# Nanobody variants against a Nif11 domain/cupin domain protein

Target sequence: MTANFFTDFPTDAQNGASETFETVVAQPNVRIERIISTGQSSPPNFWYCQAQSEWVMVVQGCAGLQFDEQDDVLILRTGDFVNIPAQRKHRVAWTDSSGPTIWLAVHYGNIEKKGVF

Starting nanobody (VHH) sequence: QVQLQESGGGLVQAGGSLRLSCTTSGFTDNRYVLSWFRQAPGEEREFVGAIMRSSGSTYYADSVKGRFTISRDNAKNTFYLQMNSLKTEDTAVYYCAALENHRLLKVDPSAYNYWGQGTQVTVSS

The site on this Nif11 domain/cupin domain protein comprised strand residues, including F21, R31, E33 and V92, and loop segments, chiefly A17–E19, Q40–Q52, K89 and the tail ending at F117. In the starting design, CDR1 lay against the tail, CDR2 followed target F46–C49, and CDR3 reached target A17–F21 and Q40–P43.

Residues are numbered sequentially along each chain, not by an antibody scheme, and belong to the binder unless labelled as target. All structures and binding outcomes were computed, not measured.

## Round 1: R53N+S57T+N101V

R53N+S57T+N101V was predicted to weaken binding, so the starting design remained the current lead. R53 had rested on target F117, S57 had touched target F46 and hydrogen-bonded to the target W47 backbone, and N101 had grazed target F21. The variant could not be placed reliably, and no single mutation could be blamed.

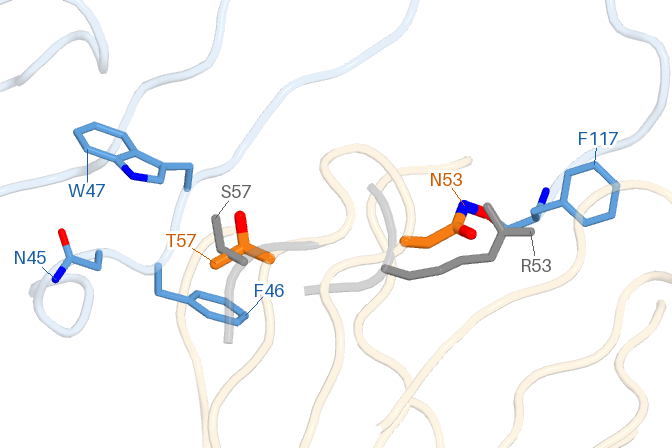
S57T and R53N are shown with target N45, F46, W47 and F117, with old side chains in gray, new ones in orange and target residues in blue. Here and below, any dashes link polar atoms that lie close in one sampled model; some don't hold up in repeat predictions, and the text doesn't count them.

## Round 2: S55E

S55E was predicted to weaken binding greatly and was dropped. S55 had hydrogen-bonded to the target W47 backbone and lain against target W47 and K89. Although glutamate could in principle pair with that lysine, no dependable complex emerged. A long, charged side chain may fit poorly so near the target backbone.

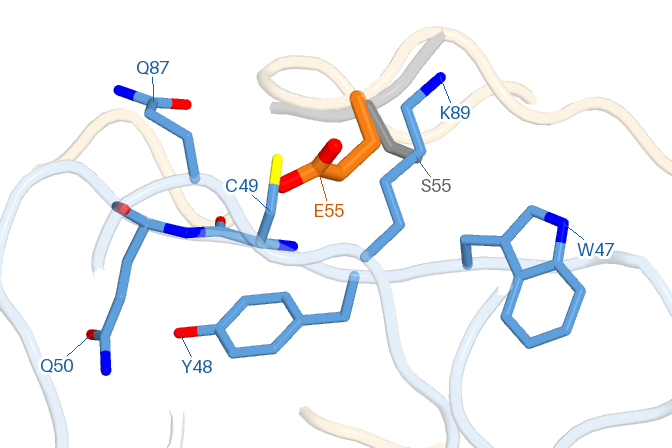
S55E is overlaid on the earlier pose, beside target W47–Q50 and K89.

## Round 3: S55I+S57R

For S55I+S57R, the prediction was much weaker binding, and the current lead stood. Both serines had hydrogen-bonded to the target W47 backbone. Replacing their small hydroxyl side chains with bulkier ones plausibly crowded this loop, though the variant's placement was too uncertain to show it.

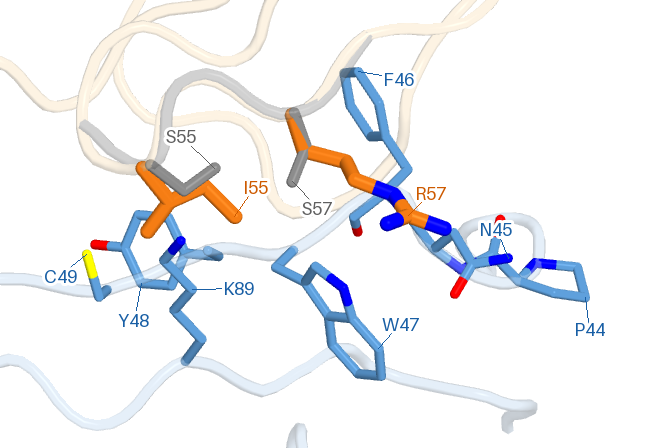
S55I and S57R are overlaid on the earlier pose, with target P44–C49 and K89.

## Round 4: A50D

A50D sharply weakened predicted binding and was not kept. A50 had made only glancing contact with target F46, yet the variant had no well-defined binding mode. The cost may have come from placing a charge in a sheltered position beside an aromatic ring.

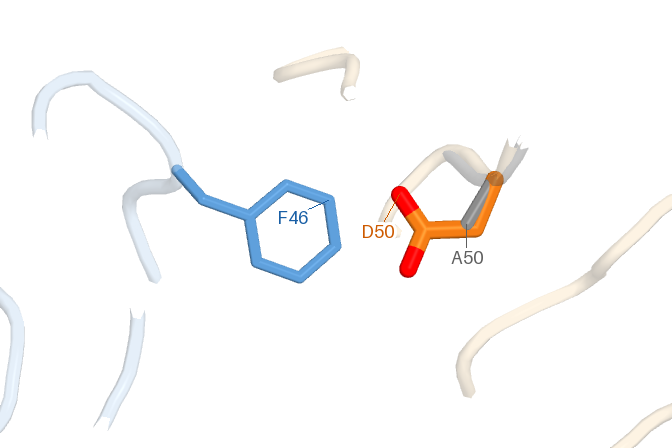
A50D is superimposed on the earlier pose near target F46.

## Round 5: Y32I+S55G+K106P

Y32I+S55G+K106P left predicted binding essentially unchanged and did not displace the current lead. G55 formed a backbone-to-backbone hydrogen bond with target C49 in place of serine's bond to target W47. I32 lost a faint contact with target F117, and P106 gave up the hydrogen bond to the target A17 backbone.

Elsewhere, F27 left target F117, while N30 and R31 gained hydrogen bonds to target R31 and H107, respectively. These gains and losses may have cancelled.

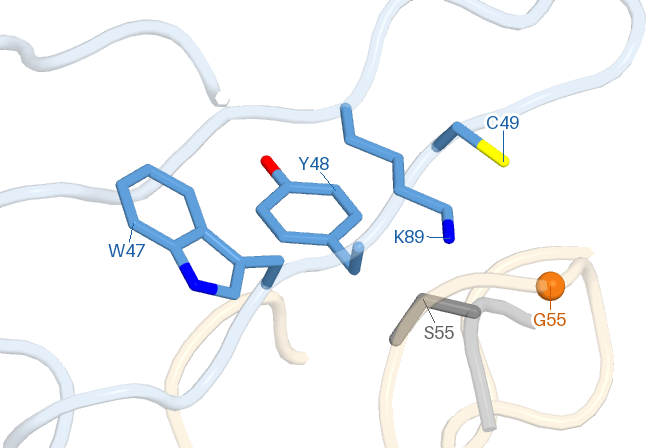
S55G is shown with target W47, Y48, C49 and K89.

## Round 6: I51L+L105V

I51L+L105V was predicted to weaken binding and was set aside. L105 had covered target P43 and F46, whereas I51 had only brushed the latter. The shorter valine may have covered this nonpolar patch less well, but there was no reliable structure, and I51L could also have contributed.

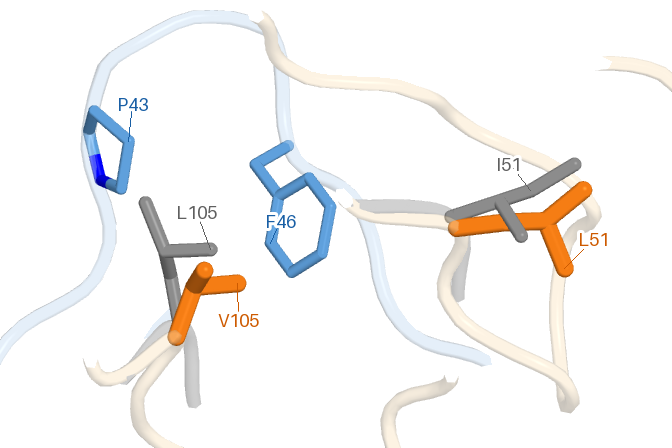
L105V and I51L are overlaid on the earlier pose beside target P43 and F46.

## Round 7: L104F

L104F was predicted to strengthen binding greatly, and the variant became the current lead. Leucine had contacted target E19, Q40, S41, S42 and V92. Phenylalanine lay against target S18, E19, Q40 and S41, and its backbone hydrogen-bonded to target S42.

Nearby, N101 and H102 gained packing against target F21, and H102 also met target Y48, although F27 lost its backbone bond to target F117. The broad, flat ring probably fitted these polar loops better and helped seat the rest of CDR3.

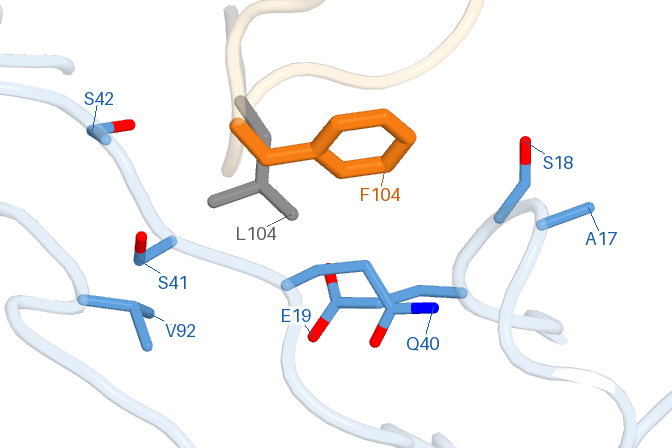
L104F is shown among target A17–E19, Q40–S42 and V92.

## Round 8: N30D+N101T

Adding N30D+N101T weakened predicted binding, so only L104F was carried forward. D30 kept the contact with target F117, but T101 no longer reached target F21. R103 and F104 also lost packing against target E19 and S18, respectively. A looser CDR3 may have outweighed the return of the bond between F27 and target F117.

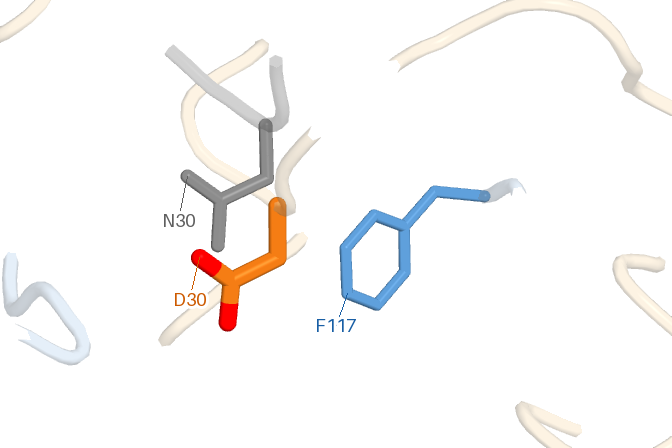
N30D is shown beside target F117.

## Round 9: N30D

N30D alone was predicted to weaken binding severely and was discarded. Asparagine had lain against target F117, whereas aspartate found no stable partner, and the same CDR3 contacts were lost as in round 8. An unpaired charge may have been unfavorable in this setting, but the contacts did not explain why the single mutation fared worse than the pair.

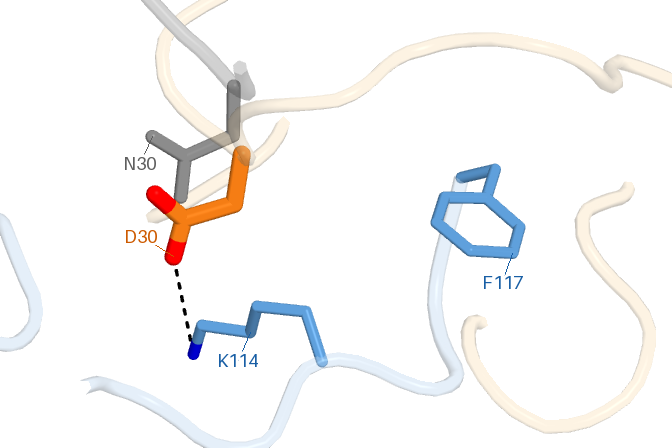
N30D is shown with target K114 and F117.

## Round 10: S55G+L105A

With S55G+L105A, predicted binding weakened markedly, and the current lead was retained. No reliable complex was obtained. S55 had bonded to the target W47 backbone, while L105 had covered target P43 and F46 and shared a backbone hydrogen bond with target S41. Because S55G had been tolerated in round 5, alanine's smaller nonpolar surface was the likelier cause, though it was not tested alone.

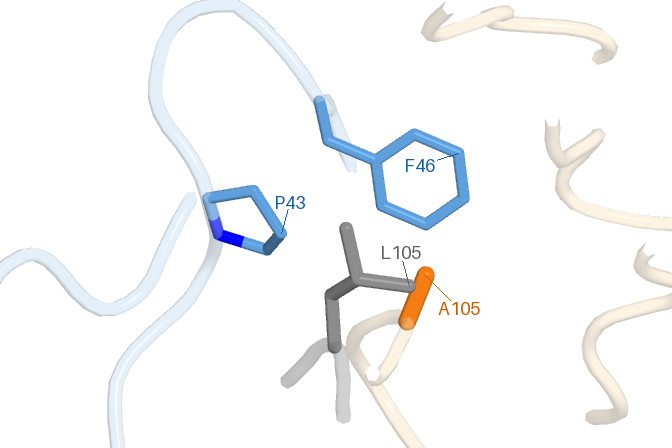
L105A is shown beside target P43 and F46.

## Round 11: N30D+Y32V+L105P

N30D+Y32V+L105P was predicted to strengthen binding, and all three mutations joined L104F in the current lead. P105 preserved the packing against target P43 and F46 but lost the backbone bond to target S41. V32 lost tyrosine's hydrogen bond to the target F117 backbone, and D30 only skimmed target Y48, Q50 and A51. Elsewhere, R31 regained contact with target Y48, and H102 its hydrogen bond to target S18.

Proline may have stiffened CDR3 while still covering the nonpolar patch, but its share of the gain was not isolated. The contrast with round 9 showed that a mutation unfavorable alone could belong to a favorable combination.

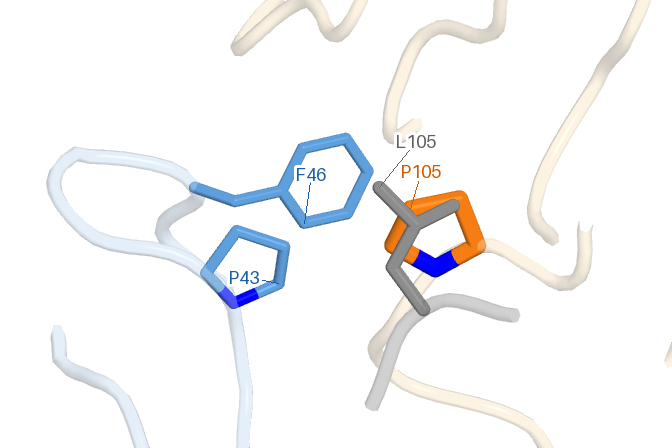
L105P is shown with target P43 and F46.

## Round 12: S54I+S57M+R103A

Much weaker binding was predicted for S54I+S57M+R103A, which was rejected. R103 had formed a salt bridge with target E19 and lain against target F21 and Y48, roles that alanine could not fill. S54 had hydrogen-bonded to the backbone of target C49, and S57 to that of target N45 and W47. The variant had no trustworthy placement, and any of these mutations could have been responsible.

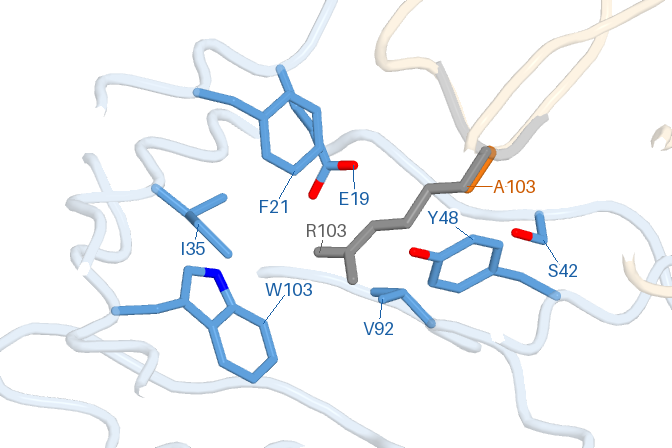
R103A is overlaid on the earlier pose, with target residues including E19, F21, S42 and Y48.

## Round 13: R31W+I51Y+S54W

R31W+I51Y+S54W was predicted to weaken binding greatly, leaving the current lead unchanged. Binder R31, though close to the like-charged target R31, had formed a salt bridge with target E33 and contacted target F21 and Y48. Tryptophan could not supply that charge. Large rings at positions 51 and 54 may also have crowded target F46 and C49, but the complex was too uncertain to confirm this.

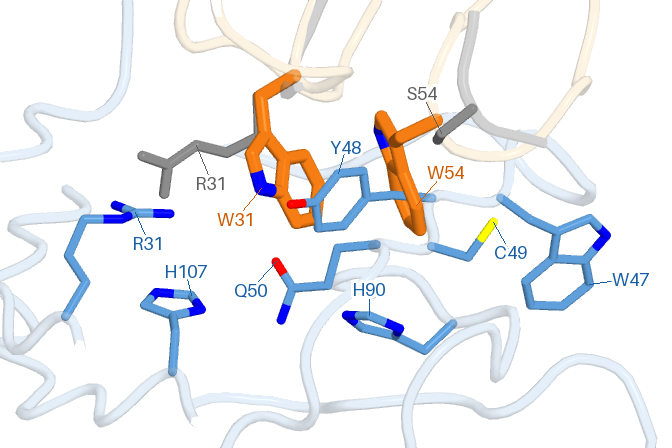
R31W and S54W are superimposed on the earlier pose, with target R31, W47–Q50, H90 and H107.

## Round 14: D30Q+N101W

D30Q+N101W strengthened predicted binding, and both mutations entered the current lead. Where aspartate had made only marginal contacts, Q30 lay against target Q50 and F117 and hydrogen-bonded to target Q52 and the target A51 backbone. W101 packed against target F21, which asparagine had merely grazed, and F27 recovered its backbone bond to target F117.

The longer, neutral amide and the large aromatic ring each appeared to bridge a gap, although their effects were not separated.

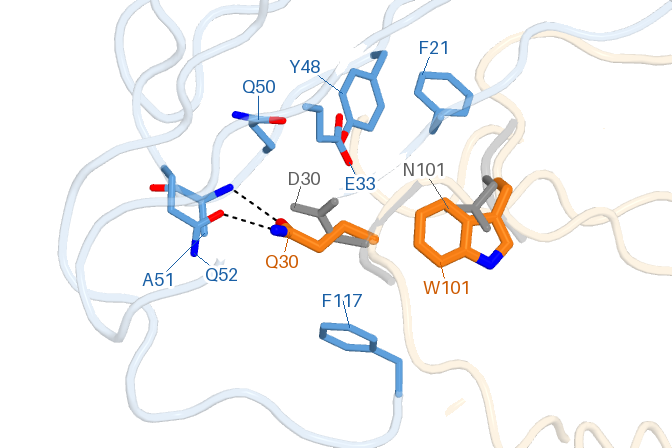
D30Q and N101W are shown with target residues including F21, Q50–Q52 and F117.

## Round 15: D29Y

D29Y was predicted to weaken binding sharply and was not adopted. Aspartate had scarcely contacted target F117, whereas tyrosine reached target R31 and hydrogen-bonded to target E33. However, F27 lost its backbone bond to target F117, Q30 its bond to target Q52, and S54 its contact with target Y48. The new contacts may have drawn CDR1 out of a more favorable arrangement.

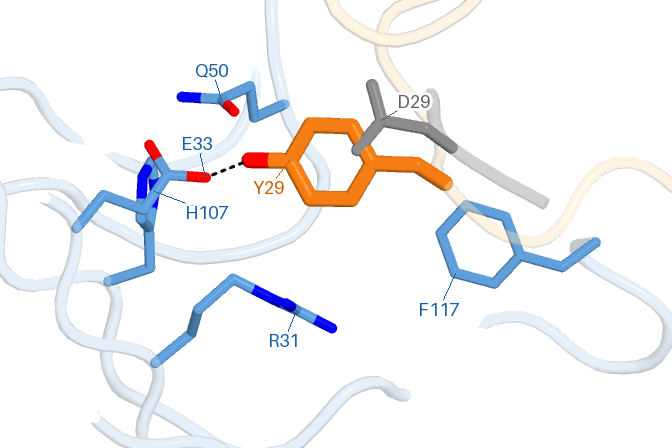
D29Y is shown with target R31, E33, Q50, H107 and F117.

## Final design and target preferences

The best design came from round 14 and carried N30Q+Y32V+N101W+L104F+L105P relative to the start. It was predicted to bind much more strongly than the starting nanobody, and its interface was modelled with confidence.

Final sequence: QVQLQESGGGLVQAGGSLRLSCTTSGFTDQRVVLSWFRQAPGEEREFVGAIMRSSGSTYYADSVKGRFTISRDNAKNTFYLQMNSLKTEDTAVYYCAALEWHRFPKVDPSAYNYWGQGTQVTVSS

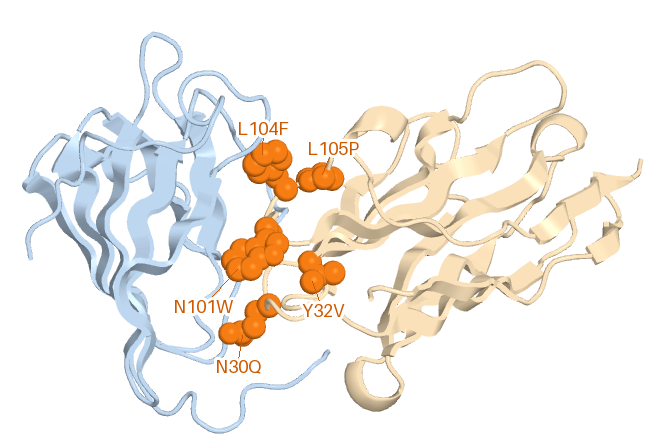
The final complex is shown with the target in pale blue, the binder in pale orange and the side chains that differ from the start as orange spheres.

In CDR3, the predictions favored an aromatic ring at position 104 against target E19 and Q40–S42, the only gain traced to a single mutation. Combined mutations supported tryptophan at 101 against target F21, arginine at 103 paired with target E19, and proline or leucine at 105 over target P43 and F46.

In CDR2, they favored small residues at 54, 55 and 57 that could hydrogen-bond to the backbone of target W47 and C49. In CDR1, the preferred arrangement placed F27 against target F117, glutamine at 30 within reach of target A51 and Q52, and arginine at 31 opposite target E33.

The predictions argued against acidic residues at 50 or 55, tyrosine at 29, and aspartate at 30 as a lone change. They also disfavored combinations that added bulk along CDR2, removed the arginine at 31 or 103, or trimmed position 105 to valine or alanine.